Side-chain replacements in a minibinder against HPr

A histidine in a surface loop, beside a largely nonpolar helix, marks this site on the phosphocarrier protein HPr from Eubacteriales. In HPr proteins, this histidine carries the phosphoryl group used in sugar uptake.

Target sequence: MYTKKAKVVNPLGIHGRAASVFTHTASQFSSHVFVERADDSMKKANAKSVVFVLALCLAQNDEIILSADGPDEKEAVEALIECLKTLDQAE

Starting design, a 64-residue minibinder: SNNKKSGLSAEEILKEAKKEFKEALKKGGKHKQIKKIAKKIIEQATEEQLEKFDKKFSEFFLKL

Computed backbone of the complex, before any changes:
């Protein structure tokens, strides 16, 4: 299992198109990939599910915890961290 | 009204949710409203339906 803390920098948060880009990025990996709010660690969501990601209500400056468990777990988490940086630019 | 809509058909859940998401996103993305819509889907759908919905919603959002 590989775990990293990150921050949502996208002004509009992780909604709509940004949520789809985030979940598509996670879906490229074989590992189980999870996202949770740092202030609510009881709600770990499947990062490949756009519906569960939307339910987290991830807004700008929210701190999140990314984790993955599987053969490509490090690559998955690092790709999502990079994705979060580009979502800010794409929106 | 609970009567017909409580039938919980996958097609009805998907159609209504797409309409609600489109309205919520049209005015710049009201994330609290989007959260409420997503939670309602999670409560109404089975786990198997949610997997199919994820693909459909992801495609839908990319086209907006």
């Amino acid at each position: 299992m590989y775990t990293k803390k990150a921050k949502v920098v996208n002004p509009l948060g992780i909604h709509g198109r940004a949520a789809s880009v985030f979940t598509h990025t996670a879906s490229q990996f074989s590992s189980h990939v999870f996202v949770e709010r740092a202030d609510d660690s009881m709600k770990k969501a499947n990062a490949k599910s756009v519906v569960f990601v939307l339910a987290l209500c991830l807004a700008q400056n929210d701190e999140i915890i990314l984790s993955a468990d599987g053969p490509d777990e490090k690559e998955a988490v690092e790709a999502l961290i990079e994705c979060l940086k580009t979502l800010d630019q794409a929106e | 009204s609970n009567n017909k809509k409580s039938g919980l058909s996958a097609e009805e859940i998907l159609k209504e949710a797409k309409k609600e998401f489109k309205e919520a996103l049209k005015k710049g993305g009201k994330h609290k409203q989007i959260k409420k819509i997503a939670k309602k889907i999670i409560e109404q759908a089975t786990e198997e339906q949610l997997e199919k919905f994820d693909k459909k919603f992801s495609e839908f959002f990319l086209k907006l």

Every structure and outcome here is computed, and none comes from a bench experiment. In the starting model, the binder's second helix lies against target His15 and the patch formed by Val51, Phe52, Leu54 and Ala55. Its third helix runs past target Ser49 and Val50 toward Gly16, Arg17 and Ser20, and its first helix reaches Gly16 and Leu54. Each round makes replacements in the template, the best design so far, and is judged against it.

Round 1. I34V, F61Y and L62M come together. Binder Ile34 rests on target His15 and Leu54, Phe61 on Gly16, Val50 and Leu54, and Leu62 meets Arg17 and Ser20. The variant ranks far worse. It has no reliable pose, so contacts cannot show which replacement is responsible.

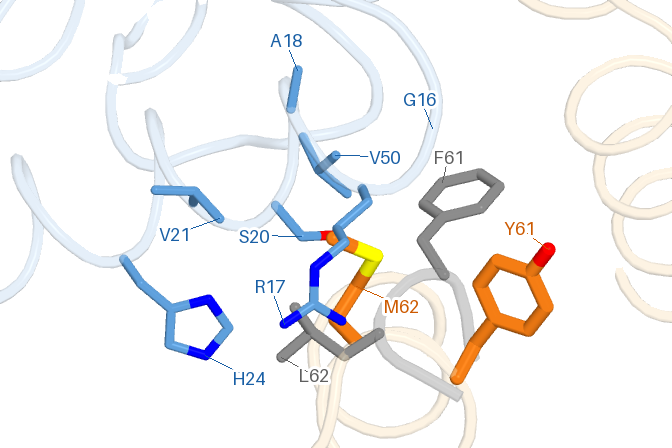
F61Y and L62M near target Gly16, Arg17, Ser20 and Val50, with the variant overlaid on the template's pose, old side chains gray, new ones orange and target residues blue. The close-ups each come from a single predicted structure, whose polar contacts are dashed; a bond that most other predictions lack is treated as absent in the text.

Round 2. K35A and S58K alter binder Lys35, which lies on target Ala55 and Cys57, and Ser58, whose backbone hydrogen-bonds to target Ser20. Predicted binding is improved, and both enter the template. Ala35 keeps the old contacts. Lys58 retains the backbone bond, lies along target Thr23 and Val50, and hydrogen-bonds to Ser27 and the Lys48 backbone. Its longer reach plausibly explains the gain, though neither replacement is tested alone.

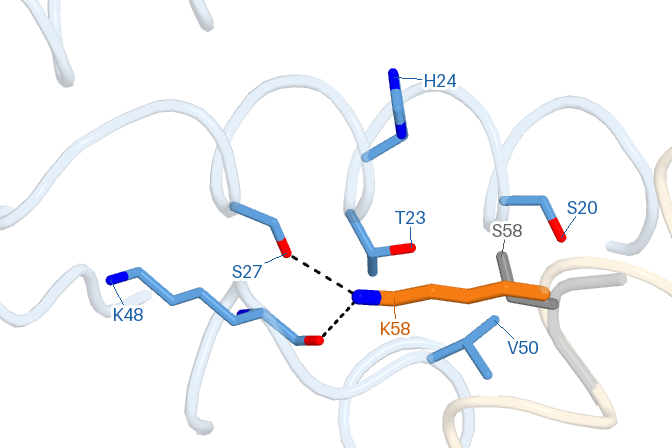
S58K with target Ser20, Thr23, Ser27, Lys48 and Val50.

Round 3. F61Q puts an amide in place of the binder ring covering target Gly16, Val50 and Leu54. This is expected to hurt greatly. Gln61 makes no lasting contact, and binder Gly29 and Ile34 lose target His15. This nonpolar spot probably needs a large hydrophobic group to cover it.

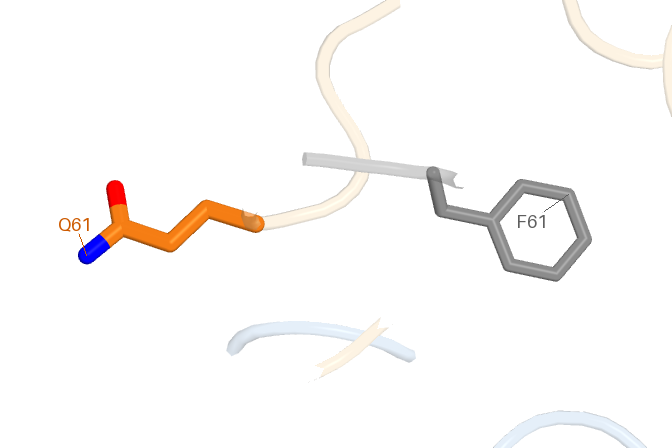
F61Q, with the old binder overlaid on the new pose and no target residue near enough to draw.

Round 4. F53I changes binder Phe53, a third-helix residue with no stable target contact. The design ranks better and becomes the template. Ile53 also stays clear of the target, but binder Leu50 and Asp54 now touch target Val51 as Phe57 leaves it, and binder Lys58 reaches target His24. The benefit seems indirect, perhaps from a change in how the helix sits.

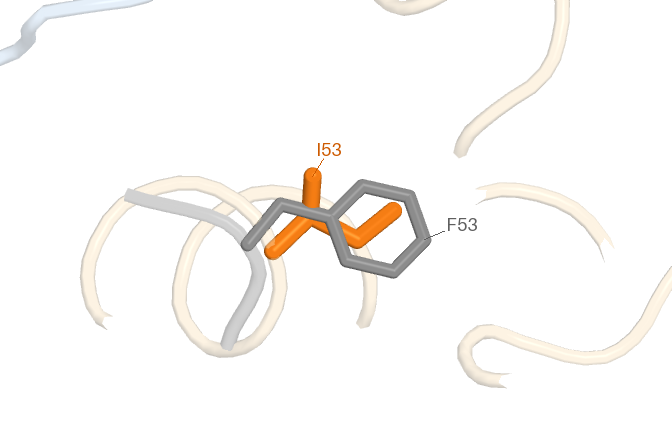
F53I, with no target residue close enough to be shown.

Round 5. D54L is paired with L64F. Binder Asp54 hydrogen-bonds to target Ser49 and the backbone of Val50 and Val51, while the binder's terminal Leu64 has no regular partner. Predicted binding is sharply reduced, and no dependable pose emerges. A carboxylate suits the exposed backbone amides at the start of a helix, so losing Asp54 is the likelier cause, though it is not isolated.

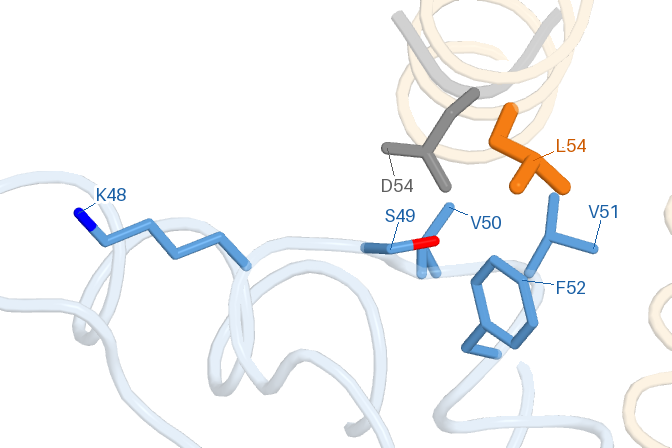
D54L, with the variant overlaid on the template's pose, beside target Ser49, Val50 and Val51.

Round 6. F21W enlarges the binder's first-helix ring that touches target Leu54. The result ranks far worse. Trp21 only grazes target Gly16, and binder Lys58 slips off target Thr23 and His24. The indole may be too bulky to sit where the phenyl ring does.

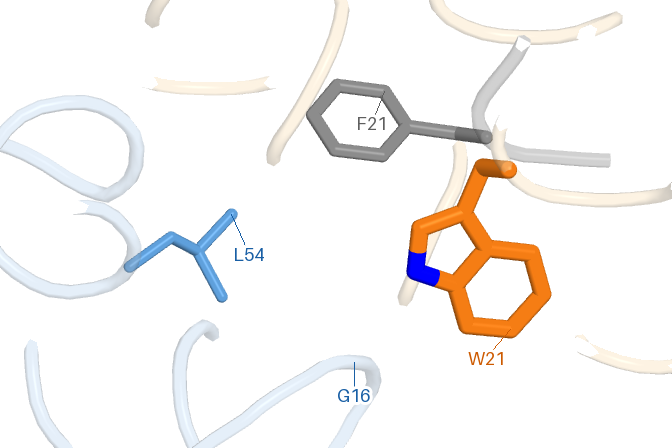
F21W with target Gly16 and Leu54.

Round 7. I42M and D54A replace binder Ile42, which sits on target Val51 and Phe52, and Asp54, which bonds to target Ser49 and the adjoining backbone. Together they are expected to hurt badly. The binder cannot be placed with confidence. Alanine lacks the hydrogen-bonding carboxylate, echoing round 5, but methionine may share the blame.

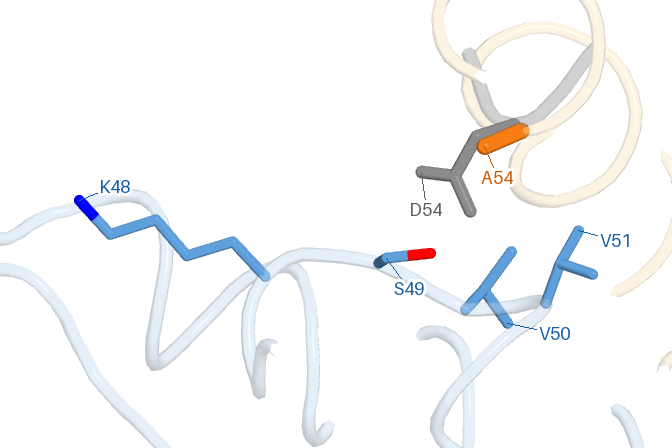
D54A, with the variant superposed on the template's pose, near target Lys48, Ser49, Val50 and Val51.

Round 8. K39H changes the binder's second-helix lysine that leans on target Ala55. Predicted binding is reduced. His39 keeps that contact and adds a hydrogen bond to the Ala55 backbone, but binder Lys58 loses target Thr23, His24 and Ser27. The local gain apparently fails to cover the losses elsewhere.

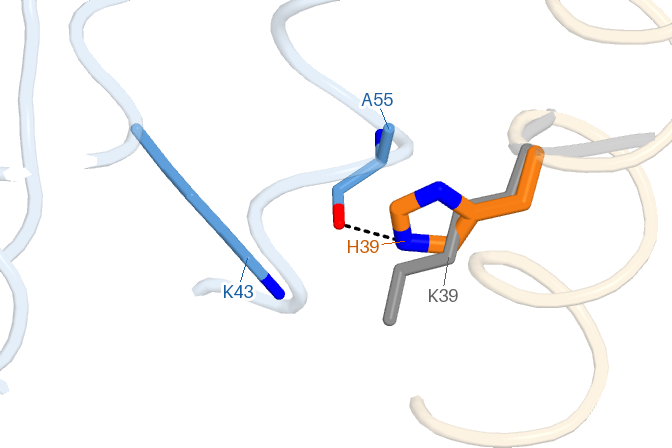
K39H with target Lys43 and Ala55.

Round 9. G29M accompanies L50I. Binder Gly29, in a loop, bonds through its backbone to target His15, and binder Leu50 contacts target Val51 and Phe52. This pair ranks worse. Met29 touches His15 without the hydrogen bond, Ile50 keeps only Phe52, and binder Phe21 shifts from target Leu54 to Gly16. Either a stiffer loop or the altered branching at position 50 could be the cause.

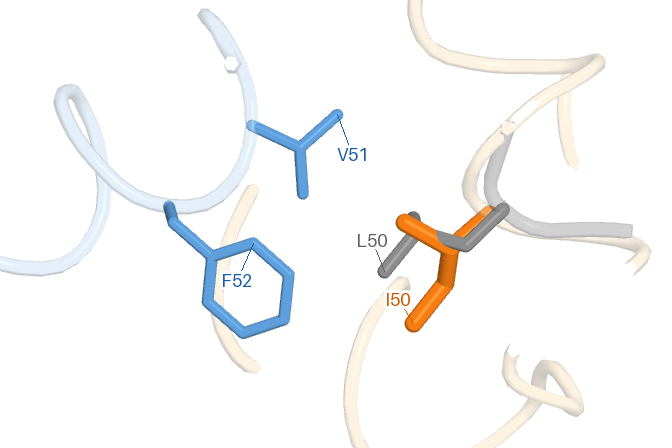
L50I with target Val51 and Phe52.

Round 10. I42E brings a charge to the binder position that covers target Val51 and Phe52. Predicted binding is greatly reduced. Glu42 forms a salt bridge with target Lys43 and still meets Phe52, but gives up Val51. An ion pair is probably poor compensation for nonpolar cover on this patch.

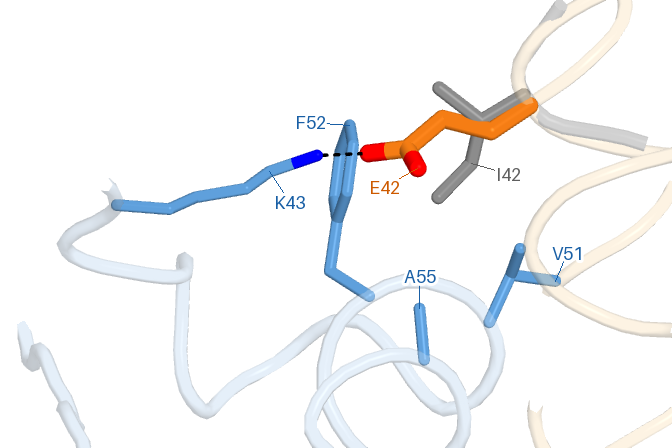
I42E with target Lys43, Val51, Phe52 and Ala55.

Round 11. L25Y, K39R and I41F are made at once. Binder Leu25 only brushes target His15, Lys39 rests on target Ala55, and Ile41 on target Val51. The set is expected to help, and all three join the template. Tyr25 lies against His15 and hydrogen-bonds to it and to the target's Gly16 backbone. Arg39 adds a bond to the Ala55 backbone, while Phe41 has no persistent contact and binder Phe57 settles on target Val50 and Val51. The new polar contacts may drive the gain, but the credit cannot be divided.

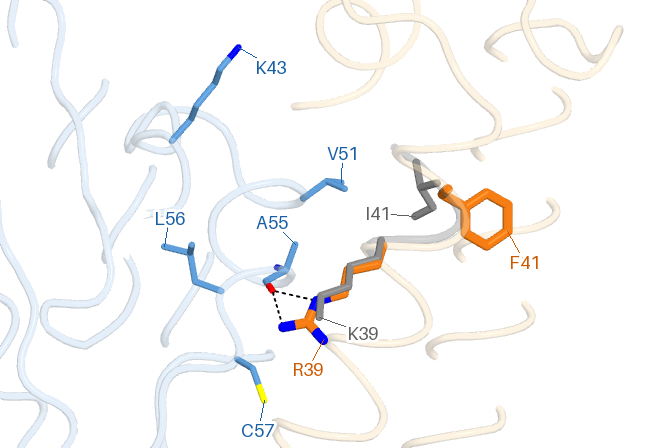
K39R and I41F with target Lys43, Val51, Ala55 and Cys57.

Round 12. L50Y replaces binder Leu50, which now touches only target Phe52. It ranks far worse than the template. Tyr50 contacts target Val51 and Phe52 and bonds to the Val51 backbone, yet binder His31 and Lys32 leave target Cys57, and Ile34 leaves His15. The larger ring may tilt the binder and disturb the other end of the interface.

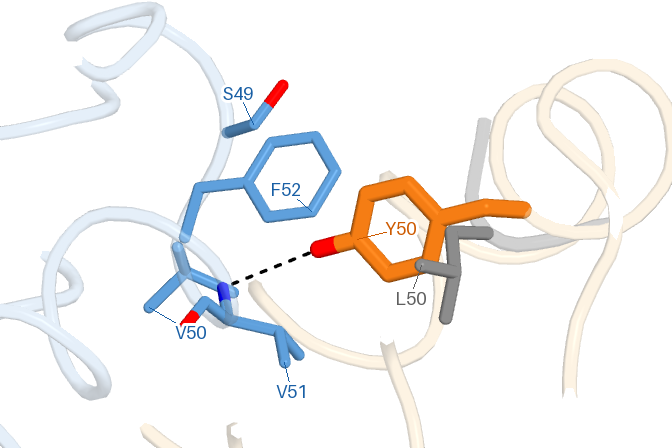
L50Y with target Ser49, Val50, Val51 and Phe52.

Round 13. K32W, F57N and L62G are combined. Binder Lys32 touches target Cys57, Phe57 covers Val50 and Val51, and Leu62 meets Arg17 and Ser20. Predicted binding is much reduced, with no trustworthy pose to inspect. Lost hydrophobic cover, a helix-weakening glycine and the bulk of tryptophan are all possible reasons.

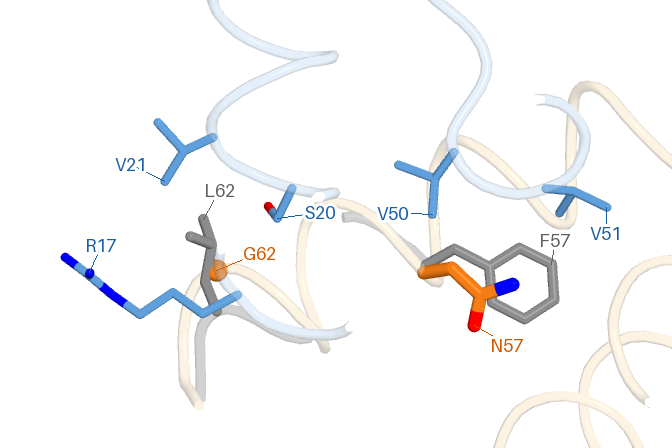
F57N and L62G with target Arg17, Ser20, Val50 and Val51.

Round 14. F61M substitutes a flexible nonpolar chain for the binder ring on target Gly16, Val50 and Leu54. The replacement is expected to hurt severely. Met61 keeps Gly16 and Leu54 but misses Val50, and binder His31 and Lys32 lose target Cys57. Taken with round 3, this suggests that the ring's size and shape matter as well as its hydrophobicity.

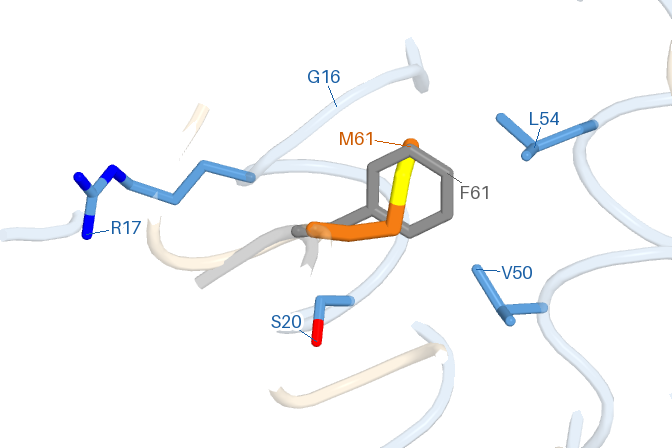
F61M with target Gly16, Val50 and Leu54.

Round 15. H31F changes the binder histidine lying among target His15, Cys57 and Ala59. The variant ranks worse. Phe31 holds His15 and Ala59 but not Cys57, and binder Ile34 loses His15. A smaller, polar ring may fit better between these target loops.

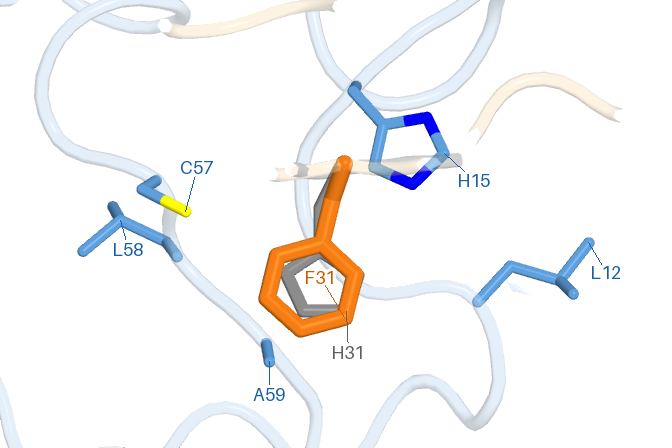
H31F with target His15, Cys57 and Ala59.

Round 16. D54E lengthens binder Asp54, which in this template hydrogen-bonds to the backbone of target Val50. Predicted binding is reduced. Glu54 keeps that bond and adds one to target Ser49, but binder His31, Lys32 and Ile34 lose contacts at target Cys57 and His15. With the charge preserved, the extra length probably nudges the binder out of register.

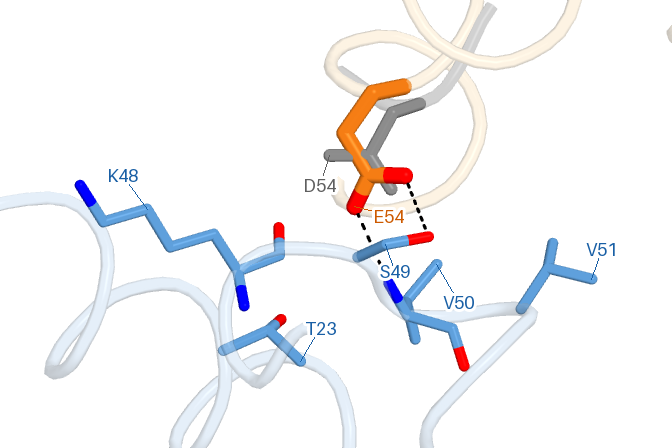
D54E with target Lys48, Ser49, Val50 and Val51.

Round 17. A38L and I42A redistribute bulk along the binder's second helix, where Ala38 faces target Leu54 and Ala55, and Ile42 faces target Val51 and Phe52. The combination ranks far worse and yields no reliable placement. Leucine may crowd a tight spot while alanine leaves a gap, but these effects are not separated.

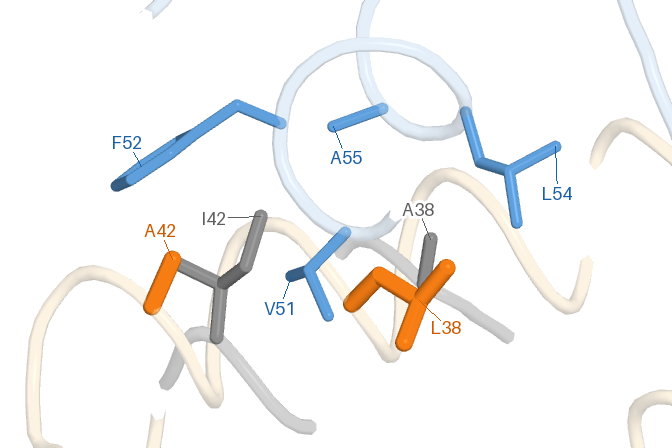
A38L and I42A with target Val51, Phe52, Leu54 and Ala55.

Round 18. H31P, R39E and F41L come together. Binder His31 touches target His15, Cys57 and Ala59, Arg39 bonds to the target's Ala55 backbone, and Phe41 has no steady partner. These replacements are expected to hurt. Pro31 keeps only His15, Glu39 trades Ala55 for a salt bridge with target Lys43, and Leu41 reaches target Val51 as binder Phe57 leaves Val50 and Val51. The lost packing may outweigh the gains, though no single replacement can be blamed.

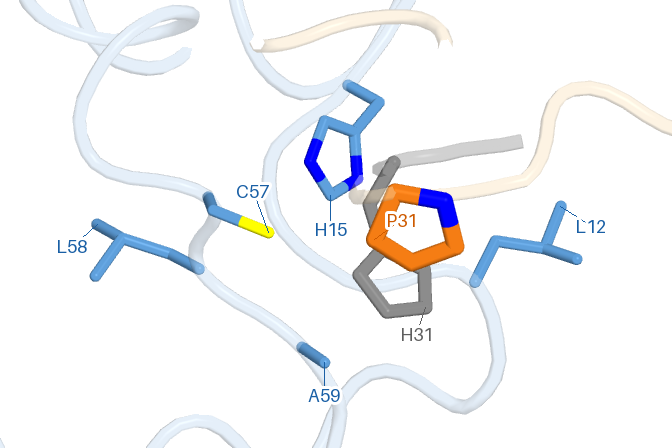
H31P with target Leu12, His15, Cys57 and Ala59.

Round 19. L50W, D54S and F61S all fall in the binder's third helix. Leu50 touches target Phe52, Asp54 bonds to the target's Val50 backbone, and Phe61 covers target Gly16, Val50 and Leu54. Predicted binding is steeply reduced. Trp50 lies on Val51 and Phe52, Ser54 makes no lasting contact, and Ser61 bonds to target Ser20 and touches Val50 but leaves Gly16 and Leu54. Earlier single replacements show all three positions to be sensitive, so each may contribute.

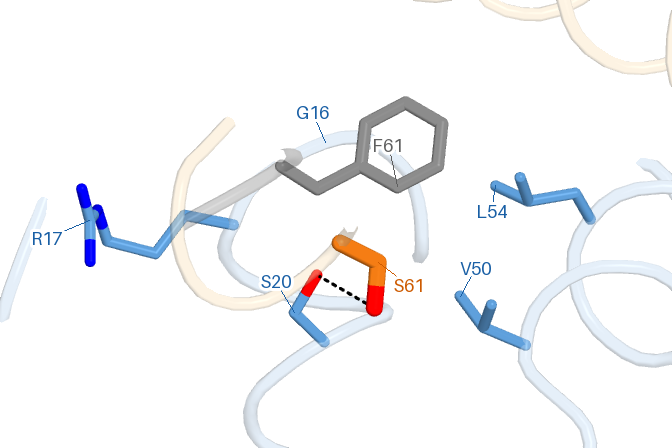
F61S with target Gly16, Ser20, Val50 and Leu54.

The best design overall is the template from round 11, carrying L25Y, K35A, K39R, I41F, F53I and S58K. It ranks far better than the start, and its interface is predicted with confidence.

Final sequence: SNNKKSGLSAEEILKEAKKEFKEAYKKGGKHKQIAKIARKFIEQATEEQLEKIDKKFKEFFLKL

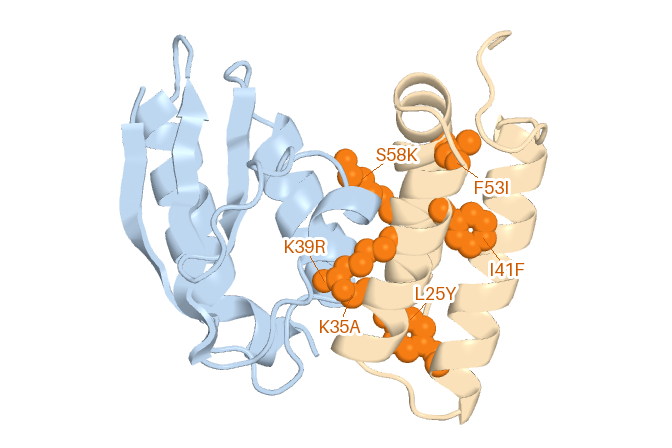
The whole final complex, with the target pale blue, the binder pale orange and side chains that differ from the start as orange spheres.

The predictions favor a binder that closely covers the target's Val50, Val51, Phe52, Leu54 and Ala55 with nonpolar side chains. Single replacements support phenylalanine at binder positions 21 and 61, isoleucine at 42 and leucine at 50. Binder Ile34, Ala35, Ala38 and Phe57 complete this surface, although the evidence for them comes only from combined replacements. Away from direct contact, isoleucine is favored over phenylalanine at 53.

Around that core, the predictions favor polar groups of suitable reach. Binder Asp54 meets the start of the target helix at Val50, and His31 fits beside target His15. Binder Tyr25 bonds to target His15 and Gly16, Arg39 to Ala55, and Lys58 to Ser27 and Lys48, each having arrived as part of a favorable group.

The predictions argue against larger rings at binder positions 21 and 50, losing the ring at 61, phenylalanine at 31, a negative charge at 42, and lengthening or removing the carboxylate at 54. A new hydrogen bond or salt bridge is not expected to help if it comes at the cost of the fit across the site.